# Mutations in a minibinder against a YCII-related domain-containing protein

The target is a YCII-related domain-containing protein.

Target sequence: MFILNLTYIKPIIEVEKYLDTHISFLEKYYKEEKFICSGRKNPRTGGIILCNAQNIDEVNTIIKEDPFYKEKVATYEITEFIPTKYDDNFKSFC

Starting binder sequence: SLIELILEEKIENVENAKNEFMELLEKFENGEVELEDAQDAFYEMVVYKQELTKFVEENGLEEDPEVAQFLEEMRFLIFEKYDLLEDYQAQQ

Predicted structure:
Amino acid sequence: MFILNLTYIKPIIEVEKYLDTHISFLEKYYKEEKFICSGRKNPRTGGIILCNAQNIDEVNTIIKEDPFYKEKVATYEITEFIPTKYDDNFKSFC
Amino acid sequence: SLIELILEEKIENVENAKNEFMELLEKFENGEVELEDAQDAFYEMVVYKQELTKFVEENGLEEDPEVAQFLEEMRFLIFEKYDLLEDYQAQQ
């Protein structure tokens, strides 16, 4: 399971420009059951995506489709972890 | 032309989706509907806006001043309302 940590590296005007296509990218991967949840960080320096891709190669393929990655609006930091303890409601994602 | 008729239809679809979203957002703020209802309408508006954007790009209409202005206004609206909906979600 992967944590995708996005950090904005361009001004808010560039985020505004690509936000709608970024939203469409998110919806695609929710529909494909690759994204579990996502949200903005606090403080608002970017976002987090919890991703259940098969491996790091699939994650890198997914990331390349994000307009924020393509247009260098944000950087991605990828952390893989193995969920060994979780709430019963989370079990279906494991 | 056929292109102009389709363009007008796609703009109308975005405007109708925007109006429905704005109505549901107001109803949510008045306690009449759930946040999810406004969020679903927001997503639908984004889909229609992206269909218009794709049509504009495929037909080389990016430089039409009215089209460019409408798309810019929609990008700004989407940015503003996405941020607002995230604030509301955090308050749930």
């Amino acid at each position: 399971m992967f944590i995708l940590n996005l950090t904005y590296i361009k001004p808010i005007i560039e985020v505004e420009k690509y936000l709608d296509t970024h939203i469409s990218f998110l919806e695609k991967y929710y529909k494909e059951e690759k994204f579990i949840c996502s949200g903005r960080k606090n403080p608002r320096t970017g976002g987090i995506i919890l991703c259940n891709a098969q491996n790091i190669d699939e994650v890198n393929t997914i990331i390349k489709e994000d307009p924020f990655y393509k247009e260098k609006v944000a950087t991605y930091e990828i952390t893989e972890f193995i969920p060994t303890k979780y709430d019963d409601n989370f079990k279906s994602f494991c | 032309s056929l292109i102009e008729l389709i363009l007008e239809e796609k703009i109308e679809n975005v405007e109708n989706a925007k109006n429905e979203f704005m109505e549901l957002l107001e109803k949510f703020e008045n306690g009449e509907v759930e946040l999810e209802d406004a969020q679903d309408a927001f997503y639908e508006m984004v889909v229609y806006k992206q269909e218009l954007t794709k049509f504009v790009e495929e037909n080389g209409l990016e430089e039409d001043p009215e089209v460019a202005q409408f798309l810019e206004e929609m990008r700004f609206l989407i940015f503003e309302k996405y941020d607002l909906l995230e604030d509301y979600q955090a308050q749930q």

All structures and changes in binding described here are computational predictions, not experimental observations.

## 1. F79R

This variant ranks lower than the starting design, which remains the reference (the best design so far). Phe79, on binder helix 3, lies against target Ile12, Glu16 and Leu19. The arginine variant cannot be placed reliably, but a charged group probably suits this partly hydrophobic patch less well than an aromatic ring.

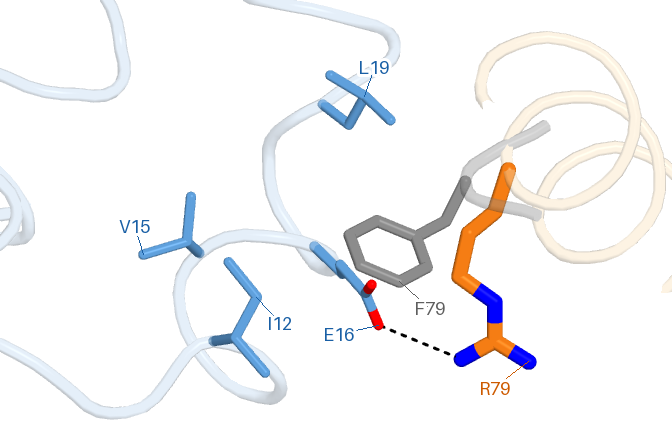
F79R beside target Ile12, Val15, Glu16 and Leu19, with the old side chain gray, the new one orange and target residues blue. The close-ups each come from a single predicted structure, whose polar contacts are dashed; some don't hold up in repeat predictions, and the text doesn't count them.

## 2. R75I

Predicted affinity is essentially unchanged by R75I, and the mutation is not kept. Binder Arg75, on helix 3, rests against target Lys17, whereas isoleucine only grazes target Glu16, Lys17 and Asp20. The original contact appears to contribute little.

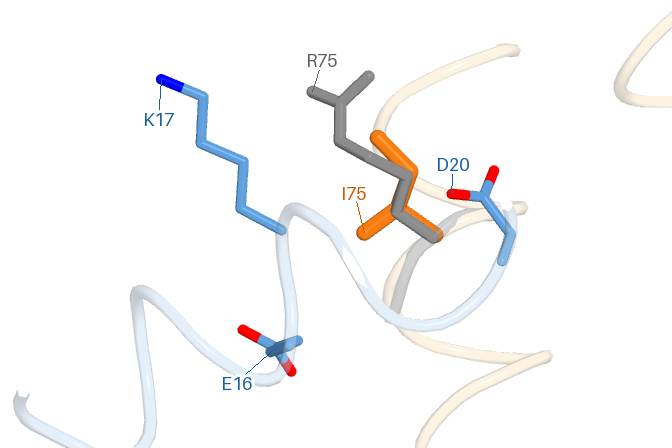
R75I near target Glu16, Lys17 and Asp20.

## 3. V47E and D83Q

The modelled interface improves with this pair, which becomes the reference. On binder helix 2, Val47 has no stable partner, and Glu47 just reaches target Lys31. On helix 3, the salt bridges from Asp83 to target Arg40 and Arg44 give way to a hydrogen bond from Gln83 to Arg44. These contacts do not readily explain the gain, and neither mutation can be credited alone.

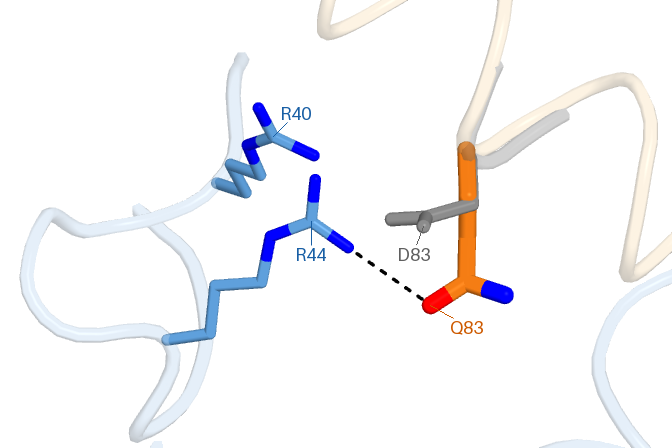
D83Q beside target Arg40 and Arg44.

## 4. R75E and E86N

The double variant scores below the reference and is discarded. In the reference, binder Arg75 contacts target Asp20, while Glu86, also on helix 3, packs and forms a salt bridge with target Arg40. The variant sits differently, with Glu75 against target Lys10 and Asn86 brushing target Tyr69. Altered charges may favor this shift, though the two effects cannot be separated.

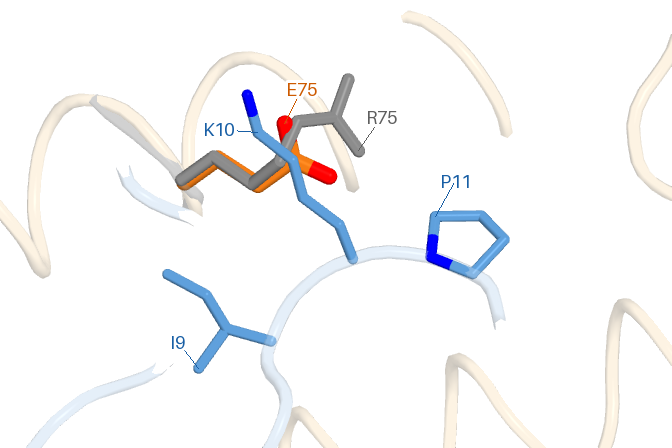
R75E near target Ile9, Lys10 and Pro11, with the old binder superimposed on the new pose.

## 5. Q50I

Predicted affinity rises sharply with Q50I, and the variant becomes the reference. At this helix 2 position, both glutamine and isoleucine pack against target Asp20 and Thr21. The new contacts arise elsewhere: binder Val46 meets target Asp20, Glu47 hydrogen-bonds to target Ser24, and Arg75 forms a salt bridge with target Glu16. A compact nonpolar side chain may fit the carbon atoms of Asp20 and Thr21 better, helping both binder helices settle onto the target helix.

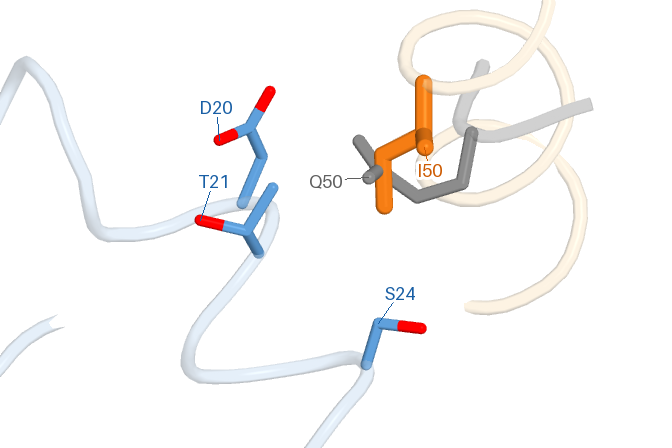
Q50I beside target Asp20, Thr21 and Ser24.

## 6. D87L

D87L ranks lower, so the reference stands. Asp87, on binder helix 3, forms salt bridges with Arg40 on a target strand and Arg44 in a target loop. Leucine finds no lasting contact, and binder Glu86 also loses its packing against Arg40. This basic patch appears to favor an acidic partner at position 87.

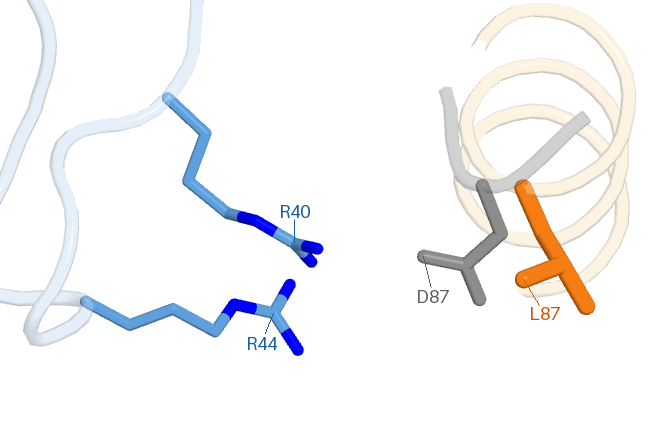
D87L near target Arg40 and Arg44.

## 7. F42M and F79R

Together these mutations score far below the reference and are dropped. Binder Phe42, on helix 2, contacts target Ile23, but methionine makes no consistent contact. Arg79 still touches target Glu16 and Leu19 and gains a salt bridge to Glu16, yet loses target Ile12. Binder Ile50 also leaves target Asp20, and the salt bridges from binder Arg75 and Asp87 to target Glu16 and Arg44, respectively, disappear. The new ion pair seemingly cannot offset these losses.

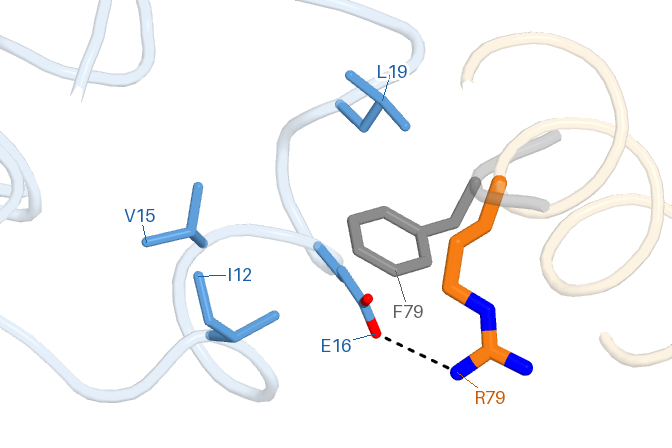
F79R with target Ile12, Val15, Glu16 and Leu19.

## 8. E34S

E34S ranks about level with the reference and is not adopted. Position 34 lies in a binder loop, where neither side chain engages the target. The salt bridge from binder Arg75 to target Glu16 is lost at no evident cost.

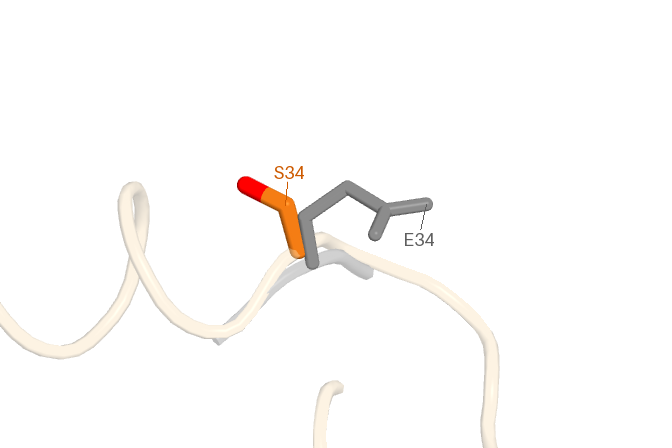
E34S, with no target residue close enough to draw.

## 9. V46H

With V46H the modelled interface deteriorates markedly, and valine is retained. Val46, on binder helix 2, packs against target Asp20 and Ile23. Histidine hydrogen-bonds to Asp20, including its backbone, and contacts target Ile23 and Ser24. However, binder Glu47 loses its bond to Ser24, and Ile50 loses contact with target Asp20 and Thr21. The larger polar ring probably makes its own contacts at its neighbors' expense.

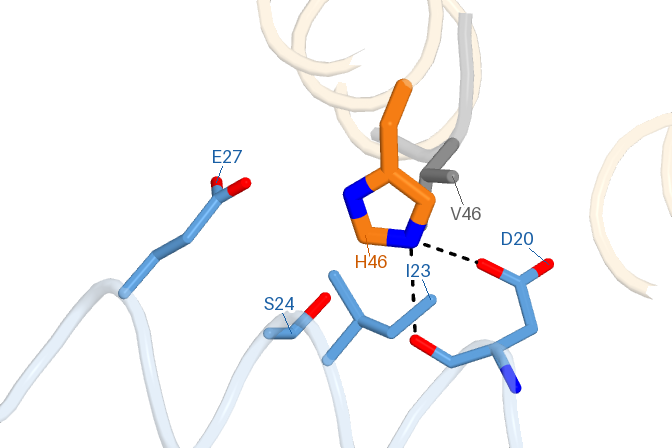
V46H among target Asp20, Ile23, Ser24 and Glu27.

## 10. I50R and D87E

Predicted affinity falls steeply for this pair, and neither mutation is kept. Binder Arg50 only skims target Ser24, giving up the packing of isoleucine on target Asp20 and Thr21. Glu87 preserves the salt bridge to target Arg44 but not to Arg40. The neighboring contacts gained with Q50I also vanish, suggesting a role for position 50 without isolating it.

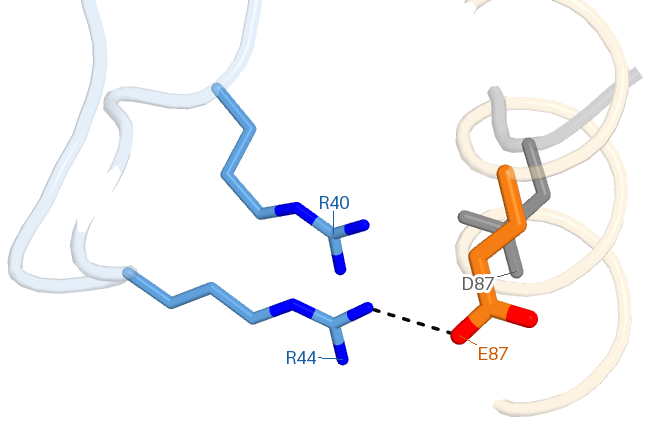
D87E beside target Arg40 and Arg44.

## 11. V46I

The V46I variant scores above the reference and replaces it. Like valine, binder Ile46 lies against target Asp20 and Ile23, and its extra carbon may fill the space more fully while staying nonpolar. The salt bridge between binder Arg75 and target Glu16 is lost, again suggesting that it is dispensable.

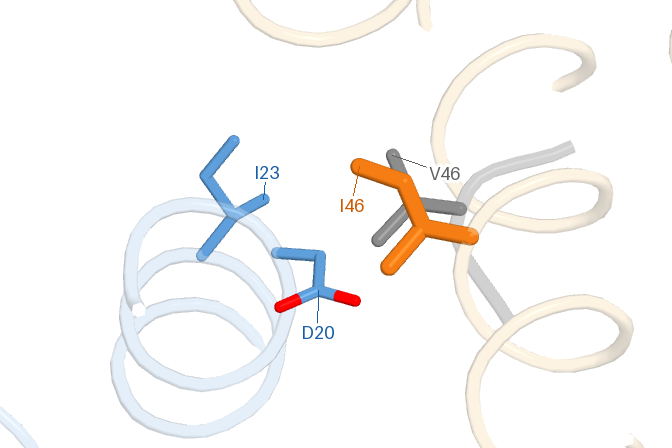
V46I beside target Asp20 and Ile23.

## 12. Y43R and E47T

This helix 2 pair ranks far lower and is set aside. Binder Tyr43 spans target Ile23 and Glu27, whereas arginine packs and forms a salt bridge with Glu27 but leaves Ile23. The shorter Thr47 lacks the hydrogen bond that Glu47 makes to target Ser24. Either loss, or both, could outweigh the added charge pairing.

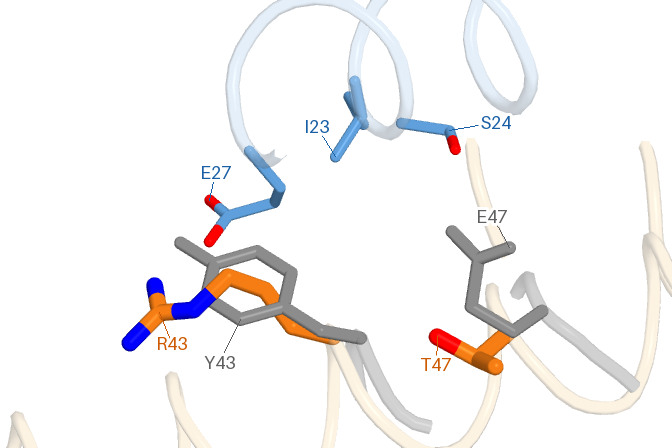
Y43R and E47T with target Ile23, Ser24 and Glu27.

## 13. I50N

I50N causes a large fall in predicted affinity, so isoleucine stays. Binder Asn50 exchanges packing on target Asp20 and Thr21 for hydrogen bonds to the Asp20 backbone and target Ser24, while binder Glu47 loses its own bond to Ser24. Polar groups must shed water to bond at an interface, which may explain why the new bonds substitute poorly for nonpolar packing.

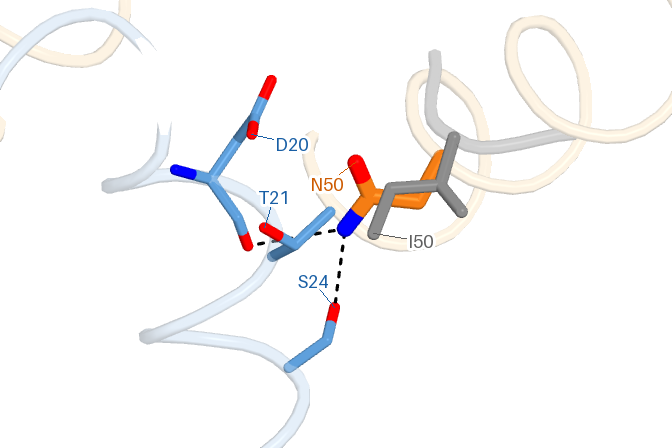
I50N beside target Asp20, Thr21 and Ser24.

## 14. I50Y and D87K

The variant scores far below the reference and is not carried forward. Its placement is too uncertain to assign contacts. Tyrosine may be too bulky where binder Ile50 meets target Asp20 and Thr21, and lysine would put a positive charge where binder Asp87 pairs with target Arg40 and Arg44.

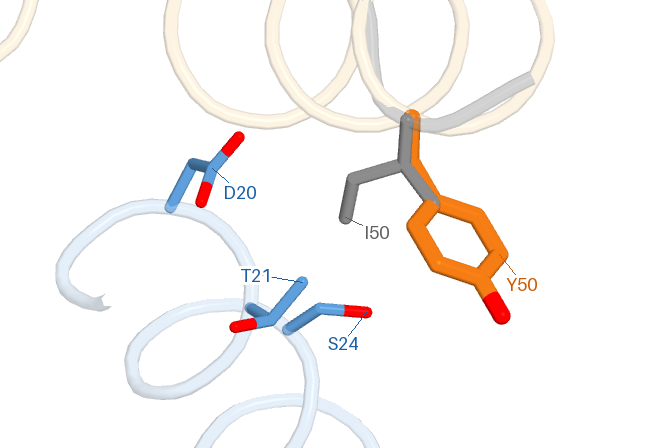
I50Y near target Asp20, Thr21 and Ser24, with the variant superimposed on the earlier design's pose.

## 15. Y82M

The modelled interface deteriorates greatly with Y82M, leaving the reference in place. On binder helix 3, both tyrosine and methionine contact target Leu19 and Ile23, so the partners alone do not explain the result. A broad, rigid ring may cover these hydrophobic residues better than a flexible chain.

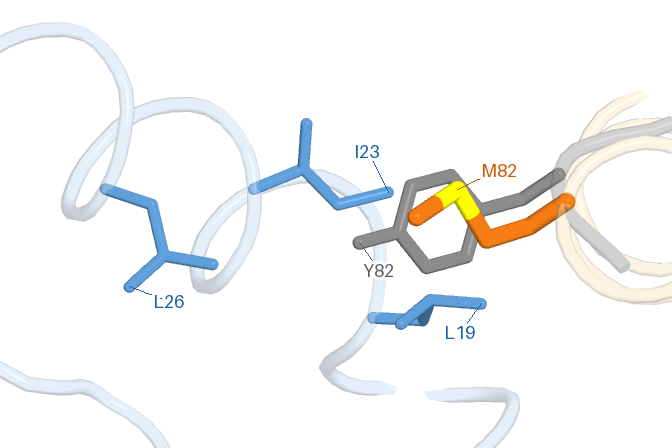
Y82M beside target Leu19, Ile23 and Leu26.

## 16. Y43W and F76D

Predicted affinity falls substantially with Y43W and F76D, and both are discarded. Binder Trp43 keeps the contacts of tyrosine with target Ile23 and Glu27, but Glu47 loses its hydrogen bond to target Ser24. On helix 3, Phe76 lightly touches target Glu16, and aspartate places a like charge beside it. Repulsion, the larger ring at position 43, or both may be responsible.

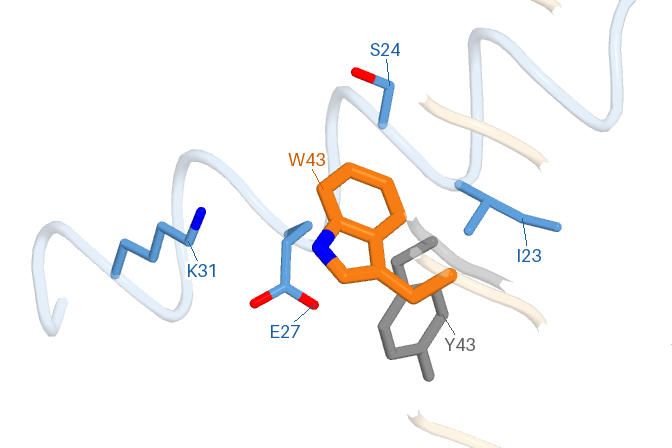
Y43W with target Ile23, Ser24, Glu27 and Lys31.

## 17. E34S

Made in the reference that now carries Ile46, E34S again leaves predicted affinity about the same and is not kept. Neither residue at this binder loop position makes a stable target contact, consistent with the neutral result.

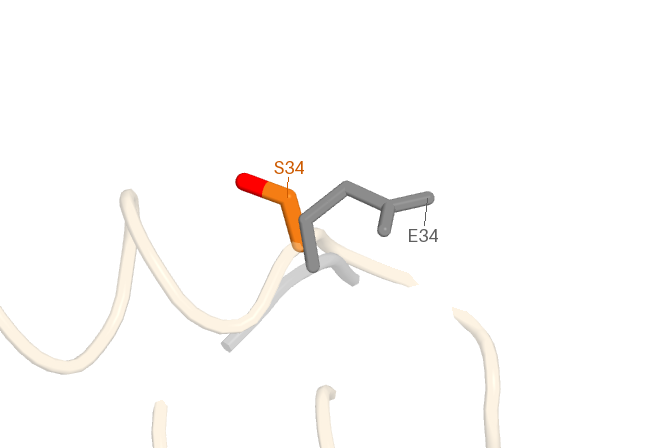
E34S, with no target residue near enough to be shown.

## Final design and target preferences

The best design is variant 11, which carries V46I, V47E, Q50I and D83Q. It ranks far higher than the starting design, and its interface is predicted with confidence.

Final binder sequence: SLIELILEEKIENVENAKNEFMELLEKFENGEVELEDAQDAFYEMIEYKIELTKFVEENGLEEDPEVAQFLEEMRFLIFEKYQLLEDYQAQQ

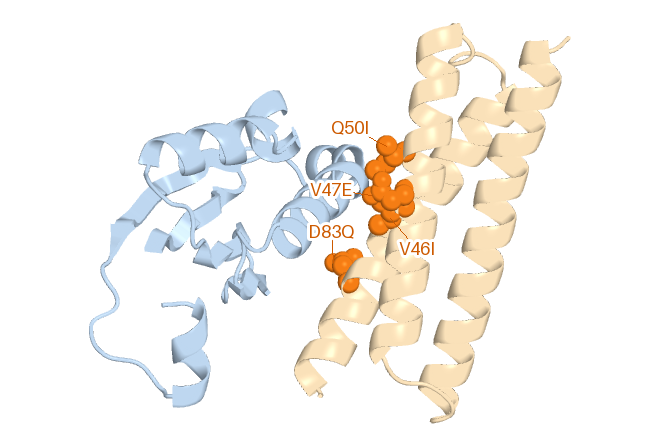
The final complex, with the target pale blue, the binder pale orange and side chains that differ from the start as orange spheres.

The predictions favor nonpolar packing from binder helices 2 and 3 onto the target's helical surface, even around polar Asp20 and Thr21. Isoleucine is the best residue tested at binder positions 46 and 50. Aromatic rings are favored at binder Phe79, against target Ile12, Glu16 and Leu19, and at Tyr82, against target Leu19 and Ile23. Binder Phe42 and Tyr43 also cover Ile23, although neither is mutated alone.

Among polar contacts, the predictions most clearly favor binder Asp87 opposite target Arg40 and Arg44. Binder Glu47 bonds to target Ser24, while Lys49 forms a salt bridge with target Asp20 and Ile78 packs against it, but their individual contributions are untested. Binder positions 34 and 75 tolerate serine and isoleucine, respectively.

The changes to avoid, according to the predictions, are polar or much larger side chains at binder positions 46 and 50, loss of the rings at 79 and 82, and loss of the negative charge at 87. In these models, a new hydrogen bond or salt bridge does not compensate when packing is given up with it.